The target is uL18, a protein of the large subunit of the bacterial ribosome. The site spans a sheet running through target Lys33, Tyr40 and Ala54, its adjoining loops and nearby helices.

Target sequence: MPKVDRDKRRKIRHKRIRSNIRGTSNKPRVYVKKSNRHIYAQAIDDIHNETIAATSSLSPEIDEEVDNATIENAKKVGSLMASELLEEGYEKIVFDRGGYPYHGQVKALADQMREEGLDF

The binder is a nanobody, numbered sequentially along its chain rather than by an antibody scheme.

Starting sequence: QVQLQESGGGLVQAGGSLRLSCAASGSIENMLFIGWYRQAPGKQRELLASILLGRYPQYADSVKDRFTISRDNAKNTVYLQINSLKPEDTAVYYCNSVEEVDDDYDEEYWGQGTQVTVSS

Predicted complex (target, then binder):
């Protein structure tokens, strides 16, 4: 059996997701990317090919903690993204899970954005 | 393995400016994060400015009006323009980057630092 490449499978899933979602000026796409150390979120207007906001667990507003608290960092990233978008007047988004399963860090990020008031 | 080398520090009068450079031994175009930190004697290292996901600059509130991060991908170099310098800006300034390696893994690189000293 050929060896399964998890990154290639994630990218295939993400390509399928992208065929069904687009961000606009009124409803940007919030895209999640994660690695073994950090989680990233980017709000994108796909019509104008513009990044509206981005944040990560490397943000200056997030105190560095031991990496074993990755769920907590995902919540903080979700909170920072929501704060930036709401401050700029965005209320609705399209969530793009980046080809990752909707659980763990990805779910925690999304749940926090909803808790802060984003509609999706 | 990417190597980072800072330059451009030195002694400068209050109110002056410097441009710090961070030369990378490899491509910076695909870095998830490139940032400038500083550490003054007896203080914790602090993040000043970064380019997130290759295109989104972020700044600490303490420096956002005076510091500007930029890059030149062709030279694999990141810059920090530091203006209106104050004695409290005296510190060692470090360049840091985070590179995504295969399979959602990242590697973190640090330069050796460049000393900035601001006299009254």
């Amino acid at each position: 059996m050929p060896k399964v490449d998890r990154d290639k499978r994630r990218k295939i899933r993400h390509k399928r997701i992208r065929s069904n979602i687009r961000g606009t000026s009124n409803k940007p796409r919030v895209y999640v990317k994660k690695s073994n150390r950090h989680i990233y979120a980017q709000a994108i207007d796909d019509i104008h090919n513009e990044t509206i906001a981005a944040t990560s667990s490397l943000s200056p507003e997030i105190d560095e903690e031991v990496d074993n608290a990755t769920i907590e960092n995902a919540k903080k990233v979700g909170s920072l993204m929501a704060s930036e978008l709401l401050e700029e007047g965005y209320e609705k988004i399209v969530f793009d899970r980046g080809g990752y399963p909707y659980h763990g860090q990805v779910k925690a990020l999304a749940d926090q954005m909803r808790e802060e008031g984003l509609d999706f | 393995q990417v190597q980072l080398q800072e330059s451009g520090g030195g002694l400068v009068q209050a109110g002056g400016s410097l441009r710090l450079s961070c030369a990378a031994s490899g491509s910076i175009e695909n870095m998830l994060f490139i940032g400038w930190y500083r550490q003054a004697p007896g203080k914790q290292r602090e993040l000043l400015a970064s380019i997130l996901l290759g295109r989104y600059p972020q700044y600490a509130d303490s420096v956002k009006d005076r510091f500007t991060i930029s890059r030149d991908n062709a030279k694999n170099t990141v810059y920090l323009q530091i203006n209106s310098l104050k004695p409290e800006d005296t510190a060692v300034y470090y360049c840091n980057s985070v590179e995504e390696v295969d399979d959602d893994y990242d590697e973190e690189y640090w330069g050796q630092g460049t000393q900035v000293t601001v006299s009254s």

All structures and outcomes here are computed predictions, not measurements. Each variant is made from, and compared with, the best design so far, the incumbent. Residues are the binder's unless marked as the target's.

## Positions 32, 103, 106 and 108

In CDR1, Leu32 rests on target Lys33 and Tyr40. In CDR3, Asp103 grazes target Asp7, while Asp106 and Glu108 form salt bridges with target Arg37. Is predicted binding gained or reduced with Leu32Ile, Asp103Asn, Asp106Glu and Glu108Asp?

Neither; it is about the same. Glu106 trades its salt bridge for a hydrogen bond to target Tyr40, and Ile32 loses target Lys33. Gains and losses may cancel.

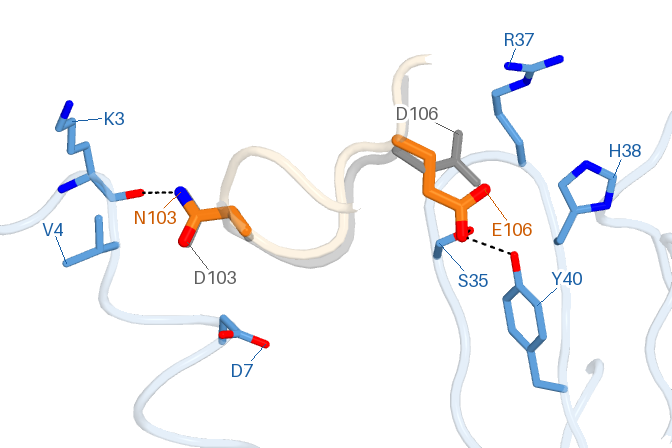
Asp106Glu and Asp103Asn near target Asp7, Arg37 and Tyr40, with old side chains gray, new ones orange and target residues blue. Only one of the repeated predictions is pictured each time, with dashes for its possible hydrogen bonds; the text follows the consensus of the predictions, so the two can differ.

## Positions 53, 56, 105 and 106

In CDR2, Leu53 touches target Tyr40 and Gln42, and Tyr56 covers target Ala53 and Ala54. Tyr105 and Asp106 meet the target's Asn36 loop. True or false: Leu53Gly, Tyr56Phe, Tyr105Asp and Asp106Glu would boost predicted affinity?

False; it drops sharply, and no reliable binding arrangement emerges. Stripping the bulk from positions 53 and 105 may cost too much packing, though neither edit is isolated.

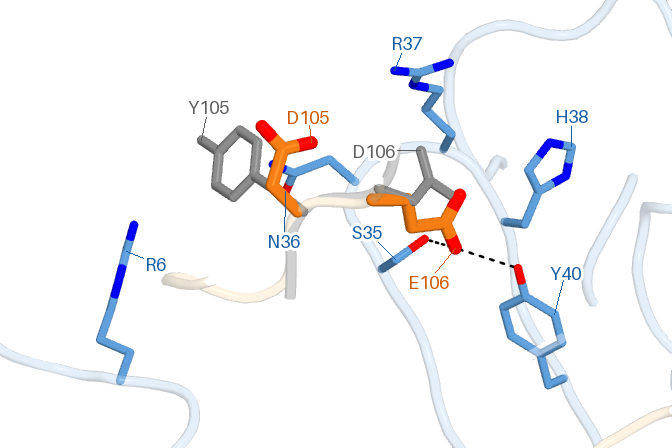
Asp106Glu and Tyr105Asp beside target Ser35, Asn36 and Arg37.

## Positions 106 and 108

Asp106 hydrogen-bonds to target Ser35 and Asn36 and, like Glu108, pairs with target Arg37. Does modelled binding rise after Asp106Glu and Glu108Ser?

Yes, it rises, and this variant becomes the incumbent. Both salt bridges go, but Glu106 keeps the hydrogen bonds and adds one to target Tyr40. Its extra reach may help, though the credit belongs to the pair.

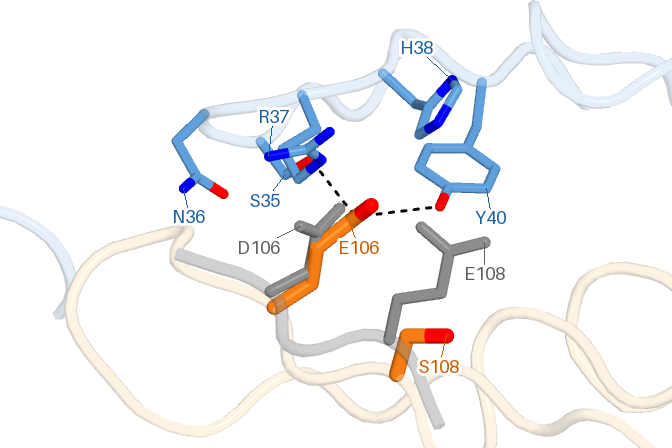
Asp106Glu and Glu108Ser near target Ser35, Arg37 and Tyr40.

## Position 33

Phe33 in CDR1 lies against target Leu58. Is expected binding gained or reduced with Phe33Ile?

Reduced. Ile33 touches target Leu58 and also Tyr40, but Tyr56 loses a hydrogen bond to target Glu84, and Gln58 one to target Ala54. The flat ring may seat the neighbouring loop better than a branched chain.

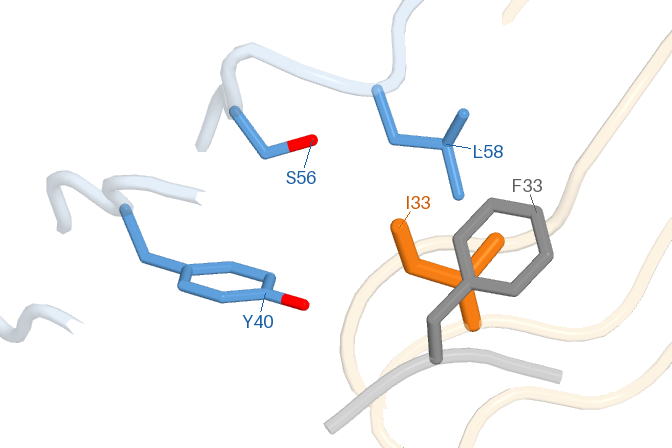
Phe33Ile beside target Tyr40 and Leu58.

## Positions 56 and 104

Tyr56 covers target Thr51, Ala53 and Ala54 and bonds to target Glu84. Asp104 pairs with target Arg10. True or false: Tyr56Phe and Asp104Glu would raise predicted affinity?

False; it stays level. Both polar links disappear while Phe56 keeps the packing, suggesting that the ring matters more than its hydroxyl.

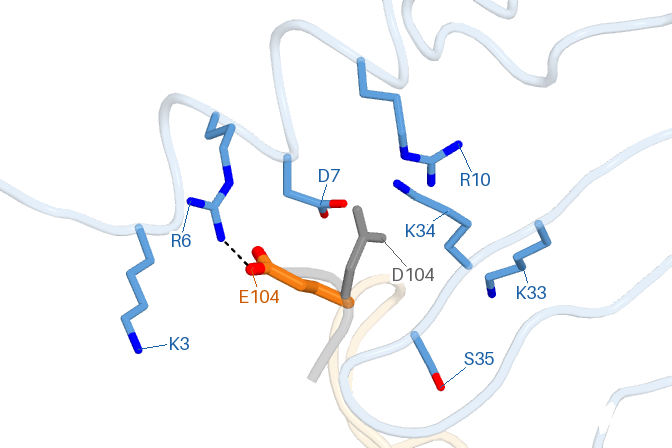
Asp104Glu near target Asp7 and Arg10.

## Positions 58 and 105

Gln58 in CDR2 hydrogen-bonds to target Ser59 and the backbone of target Ala54. Tyr105 leans on target Asn36. Does computed binding rise after Gln58His and Tyr105His?

No, it falls steeply. His105 keeps its contact, but His58 finds no stable partner. That casts suspicion on position 58, where a short, rigid ring may not reproduce glutamine's bonds.

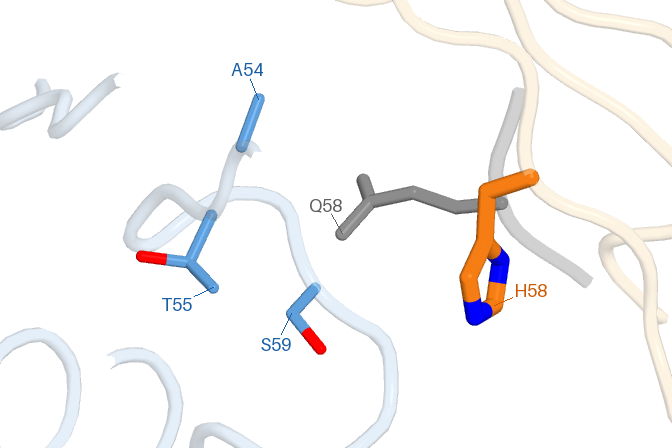
Gln58His near target Ala54 and Ser59.

## Positions 56 and 99

Tyr56 still lies on the target's Thr51–Ala54 strand and bonds to target Glu84, while Glu99 has no lasting contact. Is predicted binding gained or reduced with Tyr56Phe and Glu99Ile?

Gained, and both edits carry forward. Phe56 keeps its strand packing, and Val98, Leu47 and Gln58 gain contacts with target Leu58, Ser59 and Pro60, respectively. Since Tyr56Phe brought no gain in earlier company, Ile99 may help indirectly by shaping CDR3, though it stays off the target.

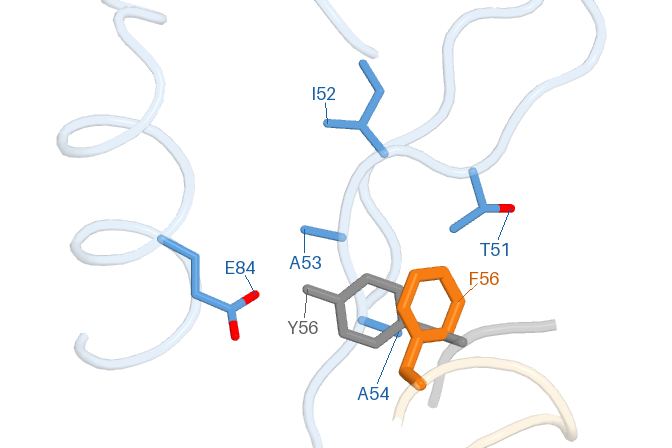
Tyr56Phe near target Thr51, Ala53, Ala54 and Glu84.

## Position 102

Asp102 has no consistent target partner. True or false: Asp102Trp would strengthen modelled binding?

False; it hardly moves. Trp102 finds no partner either, and a large hydrophobic ring presumably earns nothing unless it is buried.

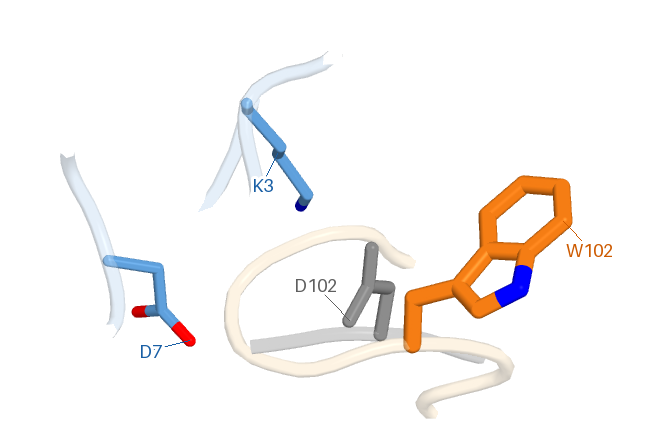
Asp102Trp with target Lys3 and Asp7.

## Positions 100 and 104

Glu100 forms a salt bridge with target Lys33. Asp104 forms one with target Arg10 but also sits near the like-charged target Asp7. Does predicted binding rise after Glu100Gln and Asp104Asn?

No, it stays flat. Both bridges vanish, while Asn104 keeps a backbone bond to target Asn36. Relief of the repulsion may offset the lost attraction.

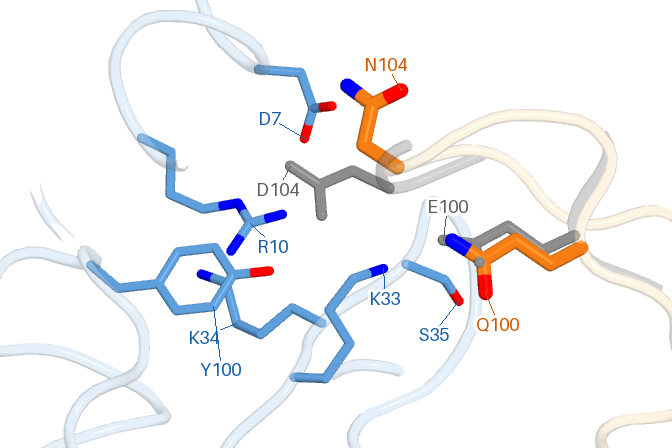
Asp104Asn and Glu100Gln near target Asp7, Arg10 and Lys33.

## Positions 53 and 56

Leu53 touches target Gln42, and Phe56 covers target Thr51, Ala53 and Ala54. Is computed binding gained or reduced with Leu53Phe and Phe56Leu?

Reduced. Phe53 adds target Tyr40 and Ala54, and Leu56 keeps the same partners, but contacts with target Leu58 and Pro60 slip elsewhere. Leucine may cover the strand less well than a ring, though either edit could be responsible.

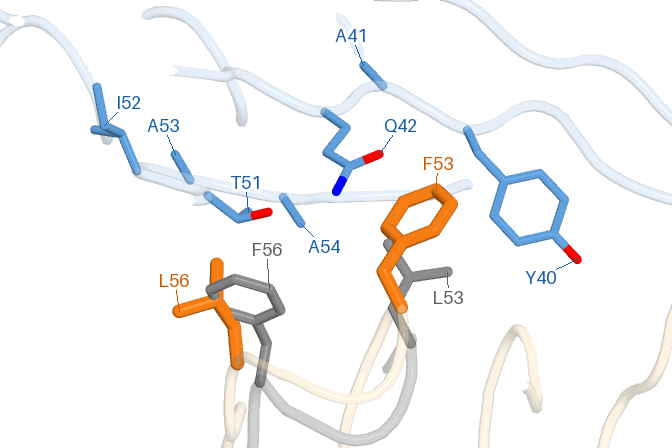
Phe56Leu and Leu53Phe near target Tyr40, Gln42 and Ala54.

## Position 104

Asp104 sits between target Arg10 and Asp7, with its backbone bonded to target Asn36. True or false: Asp104Glu alone would boost expected affinity?

False; it stays level. Glu104 keeps the same attraction, repulsion and backbone bond, so the extra length seems immaterial.

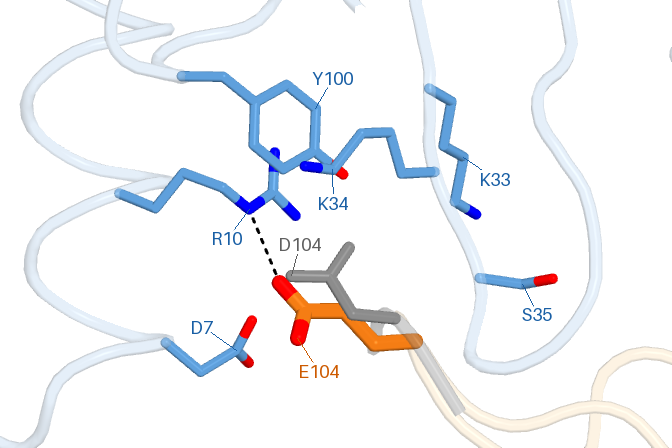
Asp104Glu beside target Asp7 and Arg10.

## Positions 50 and 56

Ser50 makes no regular contact, while Phe56 lies along the target's Thr51–Ala54 strand. Does modelled binding rise after Ser50Asp and Phe56Thr?

No, it falls sharply, leaving no trustworthy pose. Threonine probably cannot replace the ring's surface, and Asp50 may bring an unpaired charge close to the interface.

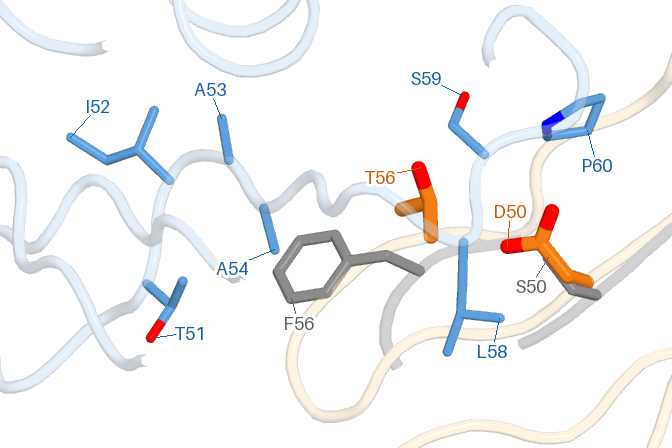
Phe56Thr and Ser50Asp, laid onto the earlier design's pose, near target Ala53, Ala54 and Leu58.

## Glutamine 58

Gln58 now rests against target Pro60. Is predicted binding gained or reduced with Gln58Arg?

Gained, giving a new incumbent. Arg58 lies against target Pro60 and Leu80 and forms salt bridges with target Glu61 and Glu84. The edit stands alone, and its chemistry plausibly explains the gain: a long stem for packing and a positive tip between two acids.

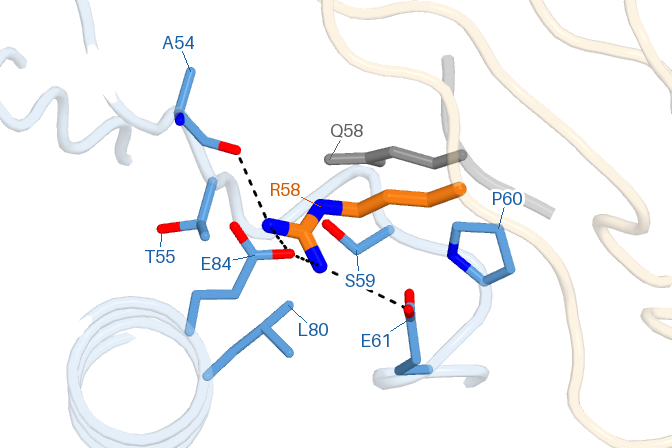
Gln58Arg among target Pro60, Glu61, Leu80 and Glu84.

## Positions 56 and 104 again

Phe56 spans target Thr51 through Ala54, and Asp104 touches target Asp7 and Asn36. True or false: Phe56Leu and Asp104Tyr would boost predicted affinity?

False; it goes far down. Tyr104 settles against target Ser35 and Asn36, but Leu56 loses its hold on the strand. Both variants carrying Leu56 fare worse, which implicates the missing ring without isolating it.

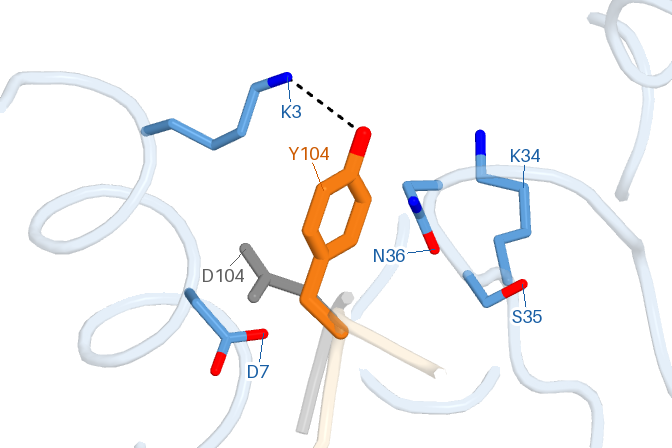
Asp104Tyr near target Asp7, Ser35 and Asn36.

## Arginine 58

Arg58 pairs with target Glu61 and Glu84 and touches target Pro60 and Leu80. Does computed binding rise after Arg58Leu?

No, it falls steeply. Leu58 only brushes target Ala54, and the binder shifts. Hydrophobic bulk seems no substitute for a long side chain with a polar tip, which glutamine and arginine both offer.

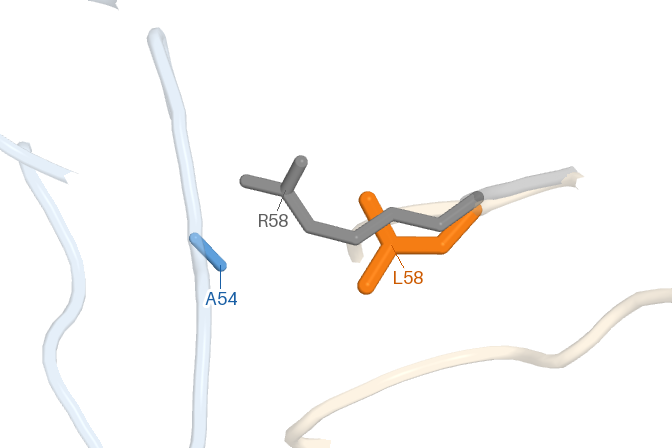
Arg58Leu near target Ala54, with the old binder laid onto the new pose.

## Positions 55 and 59

Arg55 grazes target Glu50 and Thr51, and Tyr59 grazes target Pro60 and Glu61. Is expected binding gained or reduced with Arg55Glu and Tyr59Gly?

Reduced. Glu55 drifts from the target, Gly59 remains marginal, and Arg58 loses its packing against target Glu84. An acid may be unwelcome near target Glu50, or glycine may loosen the backbone beside Arg58.

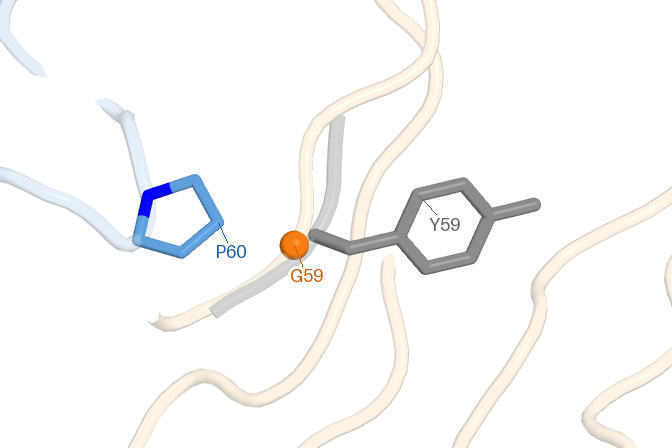
Tyr59Gly near target Pro60.

## Positions 103 and 105

Asp103 pairs with target Lys11 but lies near target Asp7, and Tyr105 leans on target Asn36. True or false: Asp103Asn and Tyr105Ser would raise modelled affinity?

False; it stays about level. The salt bridge and packing go, as do neighbouring backbone bonds to target Asn36. The contacts do not explain this tolerance.

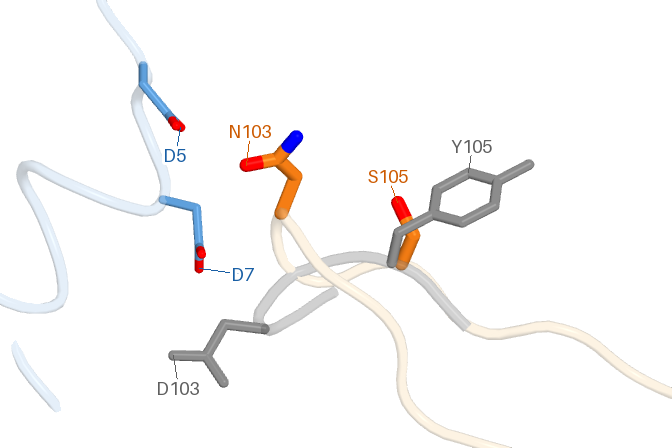
Asp103Asn and Tyr105Ser with target Asp5 and Asp7, the old binder laid onto the new pose.

## Positions 28, 53, 57 and 107

Leu53 touches target Gln42, while Ile28, Pro57 and Glu107 have no steady partners. Does predicted binding rise after Ile28Leu, Leu53Tyr, Pro57Lys and Glu107Asp?

Yes, it rises, and all four edits are kept. Tyr53 extends to target Ala54, and Glu106 regains packing on target Tyr40. The broader ring may help, but the other three edits, though out of contact, could influence loop shape.

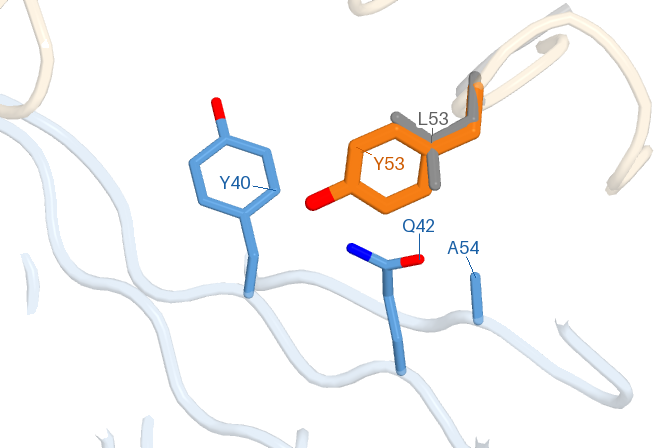
Leu53Tyr near target Tyr40, Gln42 and Ala54.

## What the target favors

That variant is the best overall, with a confidently modelled interface and predicted binding far better than at the start.

Final sequence: QVQLQESGGGLVQAGGSLRLSCAASGSLENMLFIGWYRQAPGKQRELLASILYGRFKRYADSVKDRFTISRDNAKNTVYLQINSLKPEDTAVYYCNSVIEVDDDYEDSYWGQGTQVTVSS

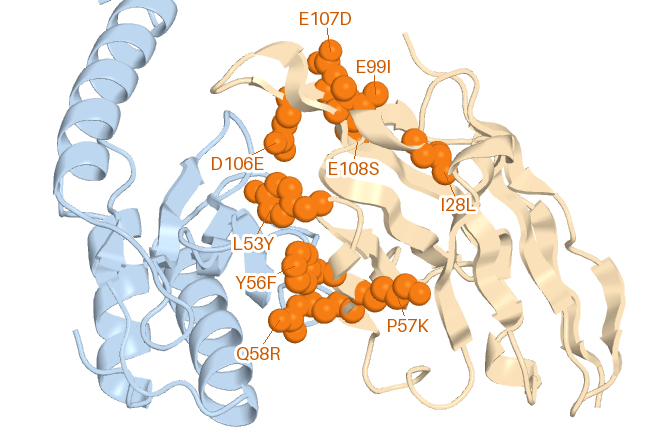
The final complex, with target pale blue, binder pale orange and side chains that differ from the start as orange spheres.

The predictions favor an interface built around CDR2. Position 58 has the clearest evidence: arginine, reaching target Glu61 and Glu84 across Pro60 and Leu80. Position 56 appears to need an aromatic ring on target Thr51 through Ala54, with the hydroxyl optional. Leu52 and Tyr53 extend that packing, and position 33 prefers phenylalanine to isoleucine against target Leu58.

In CDR3, the better designs carry Glu106, hydrogen-bonded to target Ser35 and Tyr40, along with Ile99 and Ser108, although none is tested alone. The salt bridges from positions 100, 103 and 104 look individually dispensable, and added bulk at 102 brings nothing.

The predictions argue against leucine at 58 and, from combined edits only, against histidine there, nonaromatic residues at 56, glycine at 53 or 59, and acids at 50, 55 or 105.